The target is a DUF4333 domain-containing protein from Helicobacter bilis.

Target sequence: MKLYKIASLCVAGFFIVGCGSGMPTCKGDDTTRVLEKIFKQQFGDSVKVSFDGFATNETNEAKKQVTCQVMAKVTHTATGRSEEDTIHYTARHTDDGQIYVEITH

Starting binder: MKKRKIRIVIIKRKDGLYDLYIYVLDDGFWELAFQNVYYSMENAEYTGKIMARLIDPNAEVFWFYYYEDN

Predicted starting complex, target first:
Amino acid sequence: MKLYKIASLCVAGFFIVGCGSGMPTCKGDDTTRVLEKIFKQQFGDSVKVSFDGFATNETNEAKKQVTCQVMAKVTHTATGRSEEDTIHYTARHTDDGQIYVEITH
Amino acid sequence: MKKRKIRIVIIKRKDGLYDLYIYVLDDGFWELAFQNVYYSMENAEYTGKIMARLIDPNAEVFWFYYYEDN
């Protein structure tokens, strides 16, 4: 992964957004909002991120967790250059209904 | 073609955080192009590499490291 090694350990992998119950989804609004916040924390306002091609790789009902992938495209606003690669992440609901998203690679 | 020059400066702070500064040489002057703060050297270095490529993938990149501890 040439672009997205930012994911696994360097962002606090926990933005909690209250609003949800049951199983999260890989492309749900709460999940993608957290992904966007993770990228904004990493790259600041210099980069815009977009997501395409969400896939659910695994559903774990015992953990209330989904394992996901998506193509993320980061675009540098000042030059217009972009880098894209597939990122892998997990999303789960905590017992109180908040969402926890962690990019794994 | 003339290569752009980029300076990446990483400062390890006393509080354990890492400052990242990226400067680009533009028309004879070094201008700040990016700044952020990270929890690890690895994250600061990775971000520096990605940002330098997005700014100019053909640039000559110079790395500088400073430590506030004595």

All structures and binding outcomes here are computed predictions, not measurements.

Problem: The first candidate changes R to Q at position 4, in a loop, and F to K at position 29, in the binder's third strand. Neither original residue keeps contact with the target. What is the verdict: a help, a hindrance, or neither?

Solution: A predicted help, and both substitutions enter the running best. Q4 and K29 make no lasting contact either, so the contacts do not explain the gain.

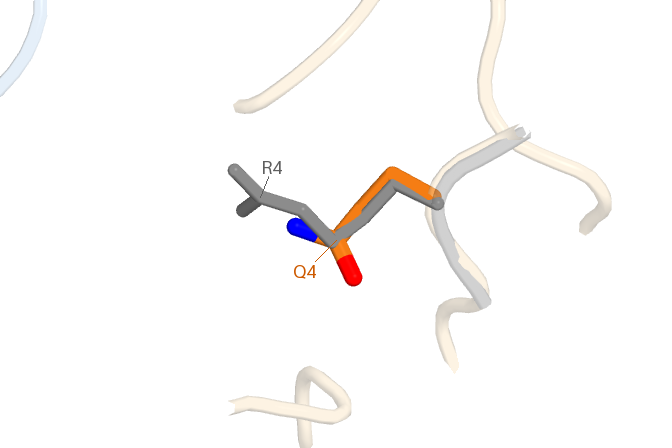
R to Q at position 4, with the old side chain gray and the new one orange; target residues, blue in close-ups, are too distant to appear. Dashes in these pictures mark polar contacts in a single prediction; only those that persist from model to model count as bonds in the text.

Problem: In the binder's first helix, T47 hydrogen-bonds to target Q42 and rests against target F43. Would ordering T to V at position 47 give a better binder?

Solution: No, a roughly equivalent one is predicted, so T47 stays. Valine keeps the F43 contact but has no hydroxyl for Q42. New contacts elsewhere, including a hydrogen bond from binder Y46 to target D85, may offset that loss.

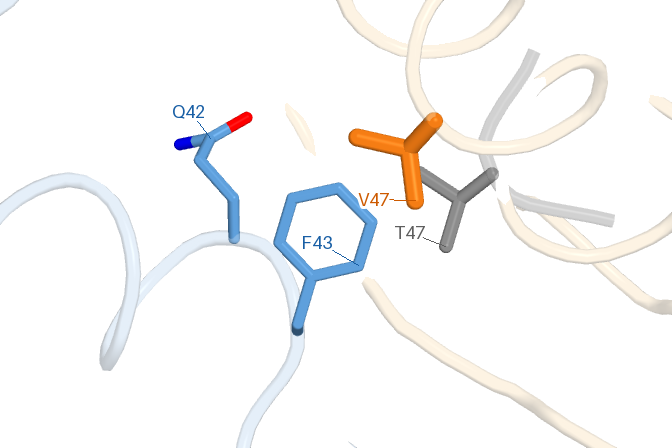
T to V at position 47, with target Q42 and F43.

Problem: Binder L54, in the same helix, nestles against target H76, R81, S82 and E83, and its backbone hydrogen-bonds to target T79. Is L to H at position 54 a gain, a loss, or a wash?

Solution: A large predicted loss, and the candidate is dropped. No reliable bound arrangement emerges. A flat, polar ring probably fits this site less well than leucine's nonpolar branches.

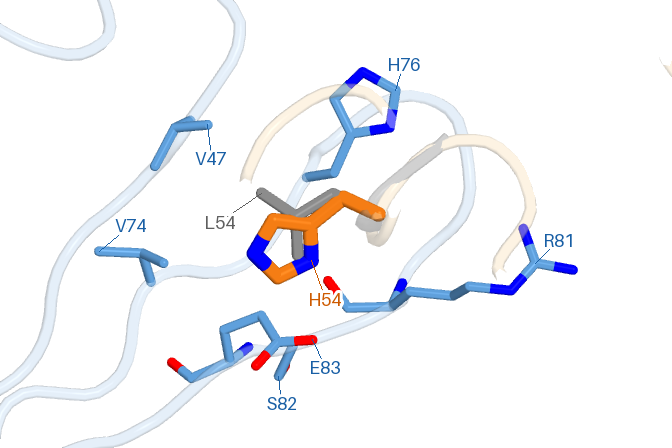
L to H at position 54, overlaid on the earlier pose, with target H76, R81, S82 and E83.

Problem: This candidate combines A to S at position 33, Y to F at position 38 and M to R at position 51. In the third strand, A33 makes no lasting contact, while Y38 lies against target Q42 and hydrogen-bonds to its backbone. Helical M51 touches target F43. Is this bad news for binding?

Solution: Yes, predicted binding suffers badly, and none is kept. The binder cannot be placed with confidence. Losing the tyrosine hydroxyl or putting a charge into a nonpolar contact could be responsible, but neither is tested alone.

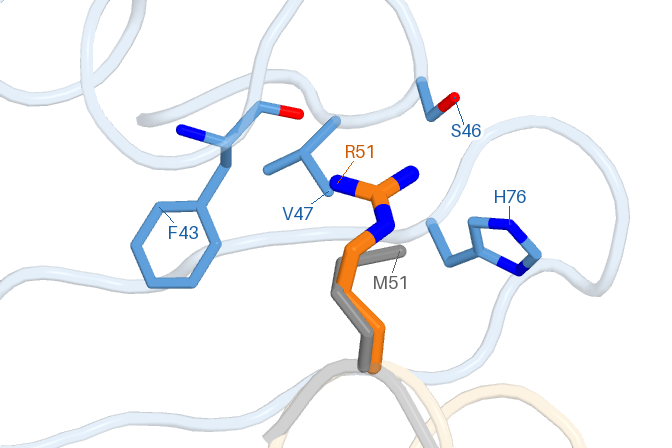
M to R at position 51, overlaid on the earlier pose, with target F43, S46, V47 and H76.

Problem: Binder Y39, in a loop, grazes target Q41, and T47 contacts target Q42 and F43. With Y to I at position 39 and T to A at position 47, would binding get stronger?

Solution: No, it is predicted to weaken, so both are discarded. The binder moves: I39 meets target C10, A47 touches only target Q42, and L54 loses target R81. Alanine may be too short to reach F43, though either substitution could be at fault.

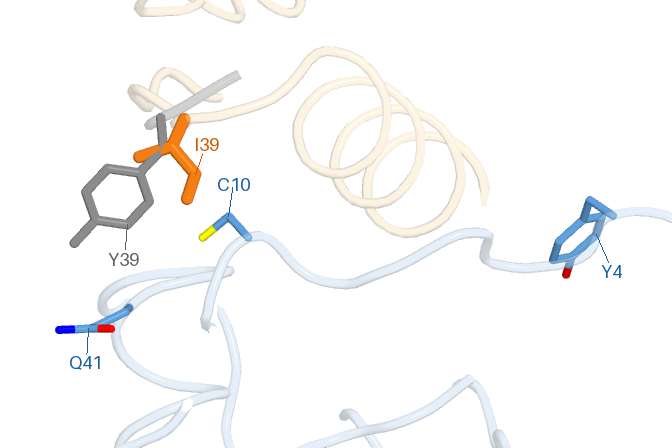
Y to I at position 39, with target Y4, C10 and Q41.

Problem: Consider Y to A at position 38, E to D at position 42 and I to V at position 55. Binder Y38 holds target Q42, helical E42 brushes target C10, and the backbone of helical I55 hydrogen-bonds to target R81. Do these help, hinder, or do neither?

Solution: They hinder predicted binding, and the running best stands. The binder settles differently, with A38 and D42 out of steady contact, while V55 keeps the backbone bond. Losing the tyrosine's hold on Q42 is a plausible but unisolated cause.

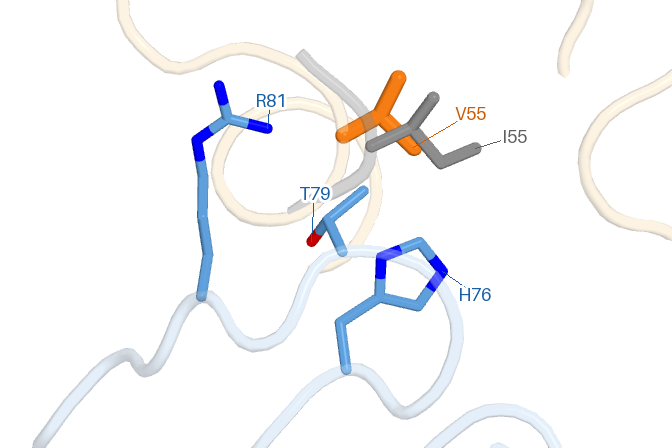
I to V at position 55, with target H76, T79 and R81.

Problem: Binder F34, in the third strand, sits against target F43 and S46. Would ordering F to I at position 34 give a better binder?

Solution: No, a worse one is predicted, so F34 stays. Isoleucine only skims target S46, and binder N36 loses its hydrogen bond to the backbone of target Q42. The aromatic ring seems to supply reach that a smaller nonpolar side chain lacks.

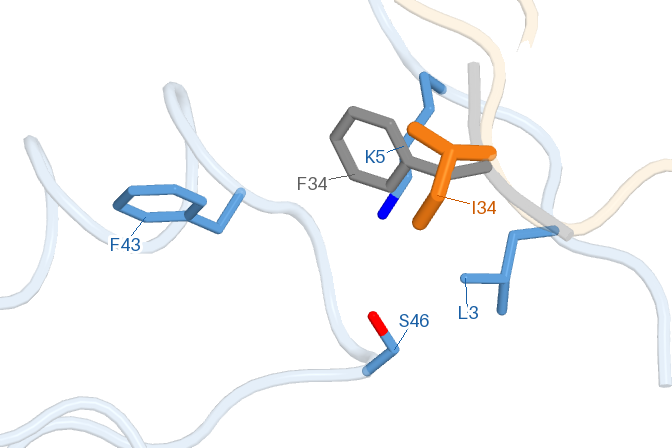
F to I at position 34, with the old binder overlaid on the new pose and target L3, K5, F43 and S46.

Problem: This candidate has K to P at position 2, M to E at position 41 and Y to K at position 46. Loop residue K2 and helical M41 have no stable target contacts, while helical Y46 leans on target L9. Gain, loss, or wash?

Solution: A predicted gain, and all three join the running best. P2 and E41 remain out of contact. K46 lies along target Y4 and S8 and hydrogen-bonds to the S8 backbone. Its long, flexible chain and polar tip may suit this stretch, though the credit belongs to the set.

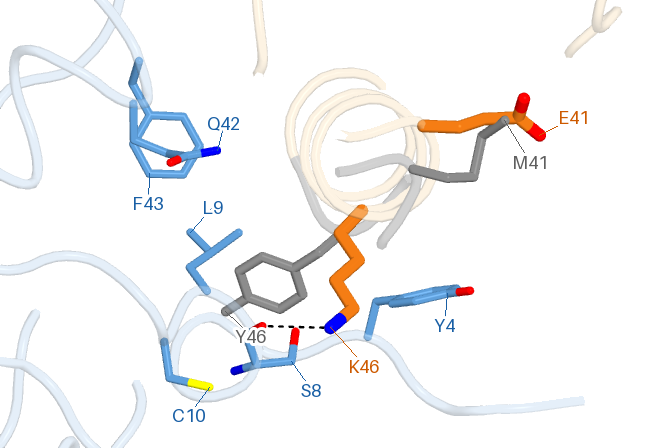
Y to K at position 46 and M to E at position 41, with target Y4, S8, L9 and C10.

Problem: Binder K46 contacts target Y4 and S8, I50 touches target L9 and F43, and L54 occupies the site by target H76. Are K to S at position 46, I to T at position 50 and L to I at position 54 bad news?

Solution: Yes, predicted binding falls steeply, and the set is rejected. No dependable complex is modelled. Shortening position 46, making 50 polar and moving the branch at 54 could each loosen the helix's fit.

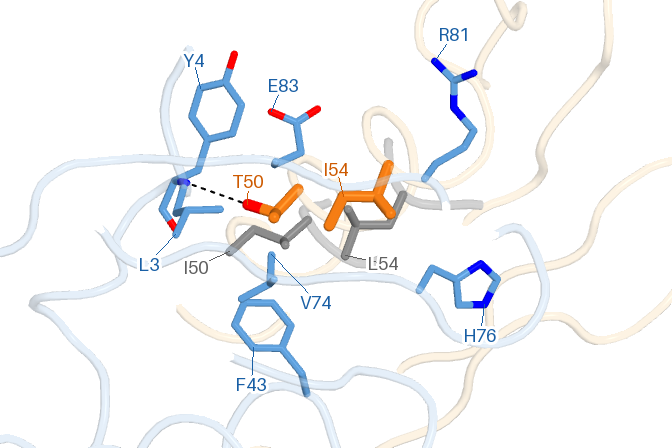
L to I at position 54 and I to T at position 50, with target Y4, F43, H76 and E83.

Problem: Binder Y38 engages target Q42, and I50 spans target L9 and F43. With Y to V at position 38 and I to T at position 50, would binding get stronger?

Solution: No, it is expected to weaken greatly, and neither is retained. The binder's placement becomes uncertain. Valine cannot supply tyrosine's hydrogen bond, and threonine brings a hydroxyl to a nonpolar patch, so both may contribute.

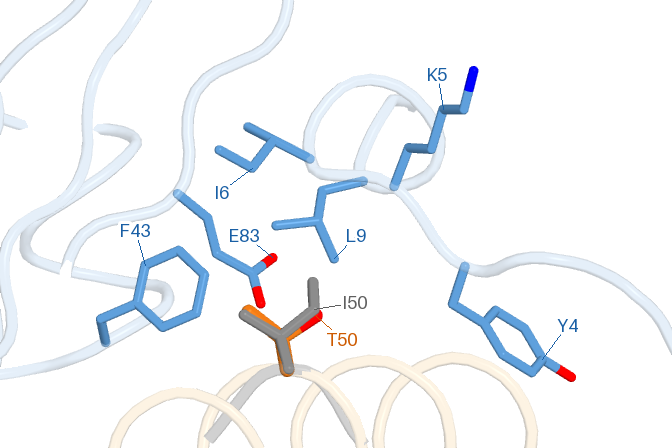
I to T at position 50, overlaid on the earlier pose, with target L9 and F43.

Problem: Take I to V at position 50, I to M at position 55 and P to V at position 57. Binder I50 touches target L9 and F43, while the I55 backbone and loop residue P57 contact target R81. A help, a hindrance, or neither?

Solution: A major predicted hindrance, leaving the running best unchanged. There is no trustworthy arrangement to inspect. Less bulk at 50 or altered geometry near R81 might matter, even though all three replacements are nonpolar.

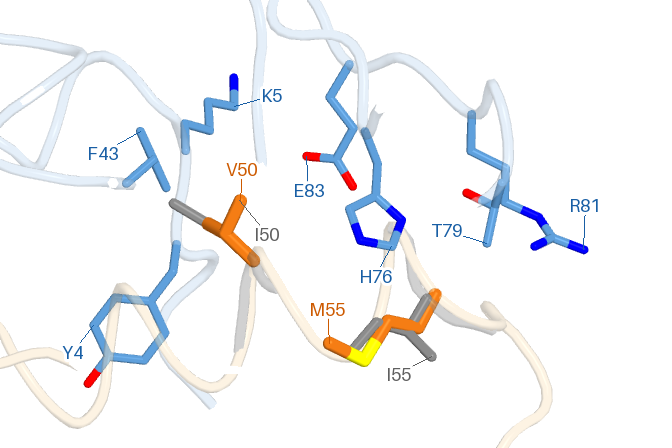
I to V at position 50 and I to M at position 55, overlaid on the earlier pose, with target F43, H76 and R81.

Problem: In the running best, which now carries K46, binder T47 still hydrogen-bonds to target Q42 and touches target F43. Would ordering T to V at position 47 give a better binder here?

Solution: Yes, a better one is predicted, and V47 is carried forward. It keeps F43 and gives up the hydrogen bond, while binder M51 loses contact with target V47. A nonpolar group may suit F43, but this substitution was neutral earlier. Its value apparently depends on the surrounding sequence, in a way the contacts do not explain.

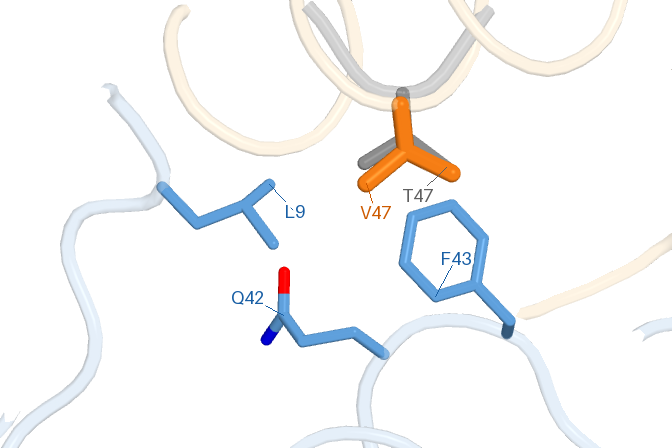
T to V at position 47, with target L9, Q42 and F43.

Problem: Binder K46 contacts target Y4 and S8, while binder V47 and M51 both meet target F43. Are K to Y at position 46, V to T at position 47 and M to Q at position 51 a gain, a loss, or a wash?

Solution: A heavy predicted loss, so none is adopted. T47 regains its bond to target Q42, but Y46 and Q51 make only glancing contacts, and binder K49 and R53 lose target Y4. Weaker engagement of Y4 and more polar surroundings for F43 are likely contributors.

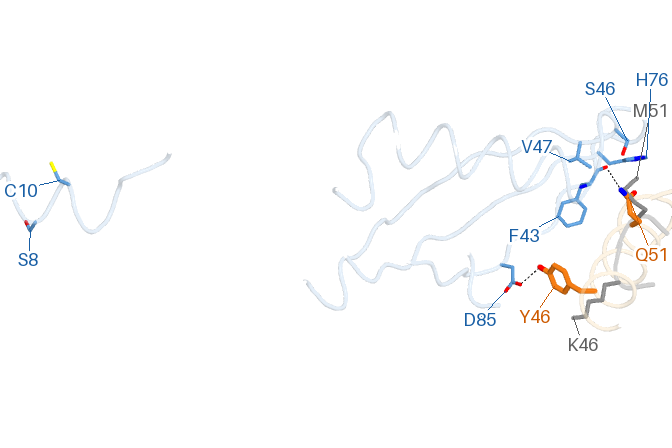
K to Y at position 46 and M to Q at position 51, with target S8, F43, H76 and D85.

Problem: Helical binder residue R53 rests against target E83, forms a salt bridge with it, and hydrogen-bonds to the backbone of target Y4. Is R to Y at position 53 bad news?

Solution: Yes, predicted binding drops sharply, and R53 stays. Tyrosine still touches and hydrogen-bonds to E83, but the salt bridge and Y4 bond vanish. The binder shifts, parting K46 from target Y4 and I55 from target R81. Arginine's charge and reach probably tie two target regions together.

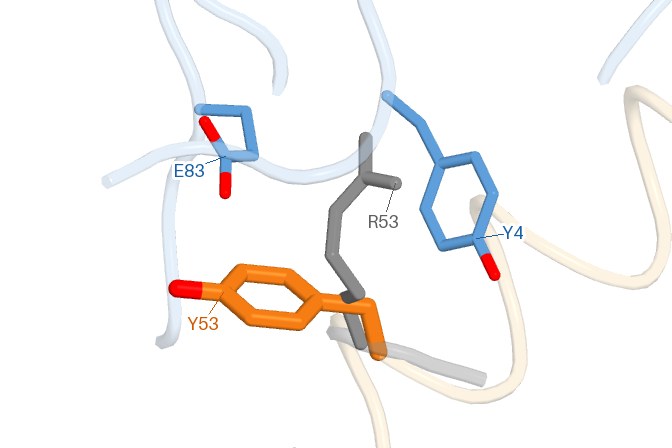
R to Y at position 53, with target Y4 and E83.

Problem: Binder K46 lies along target Y4 and S8 and hydrogen-bonds to the S8 backbone. With K to Q at position 46, would binding get stronger?

Solution: No, it is predicted to stay about the same, and K46 remains. Glutamine preserves the S8 contacts and trades target Y4 for L9. This suggests that reach and hydrogen bonding matter more here than positive charge.

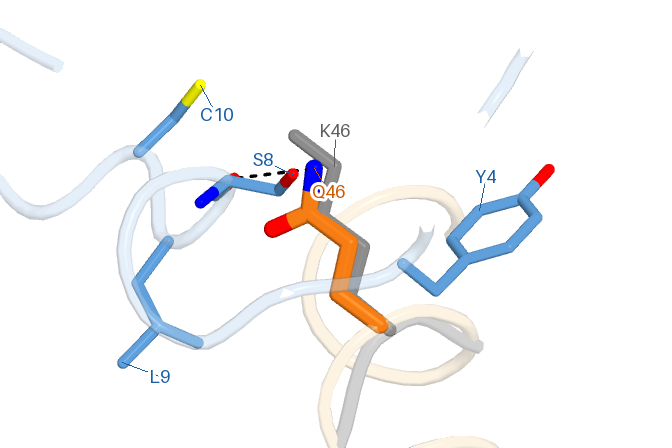
K to Q at position 46, with target Y4, S8, L9 and C10.

Problem: This candidate has K to E at position 49, L to D at position 54 and D to Y at position 56. Helical K49 touches target Y4, L54 sits among target H76 and R81 to E83, and loop residue D56 grazes target R81. A help, a hindrance, or neither?

Solution: A severe predicted hindrance, and the set is discarded. No convincing bound position is found. Aspartate at 54 removes nonpolar bulk and may repel target E83, although the other substitutions could share the blame.

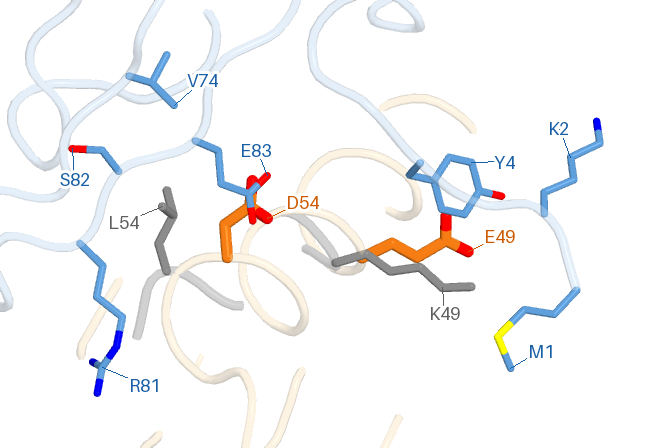
L to D at position 54 and K to E at position 49, overlaid on the earlier pose, with target Y4, R81 and E83.

The overall best carries P2, Q4, K29, E41, K46 and V47. It has a confidently modelled interface and is predicted to bind far better than the start.

Final binder: MPKQKIRIVIIKRKDGLYDLYIYVLDDGKWELAFQNVYYSEENAEKVGKIMARLIDPNAEVFWFYYYEDN

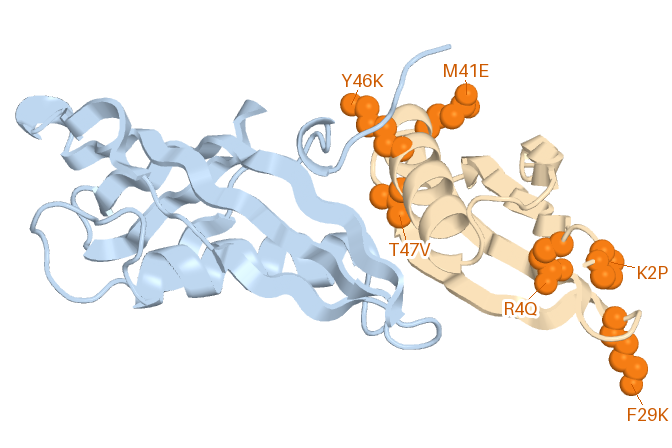
The whole final complex, with the target pale blue, the binder pale orange and side chains that differ from the start as orange spheres.

The predictions favor a nonpolar cluster around target F43, made of an aromatic ring at binder position 34 plus V47, I50 and M51. Beside it, binder N36, Y38 and N43 hydrogen-bond to target Q42. They also favor a long hydrogen-bond donor at 46, lysine or glutamine, for the backbone of target S8, and arginine at 53 to link target Y4 and E83. Leucine suits position 54, against target H76 and R81 to E83, while the I55 backbone and P57 engage R81.

The clearest substitutions to avoid, each predicted to hurt on its own, are isoleucine at 34, tyrosine at 53 and histidine at 54. Replacing Y38, shrinking I50 or making position 51 polar also looks unfavorable, although that evidence comes only from combined substitutions.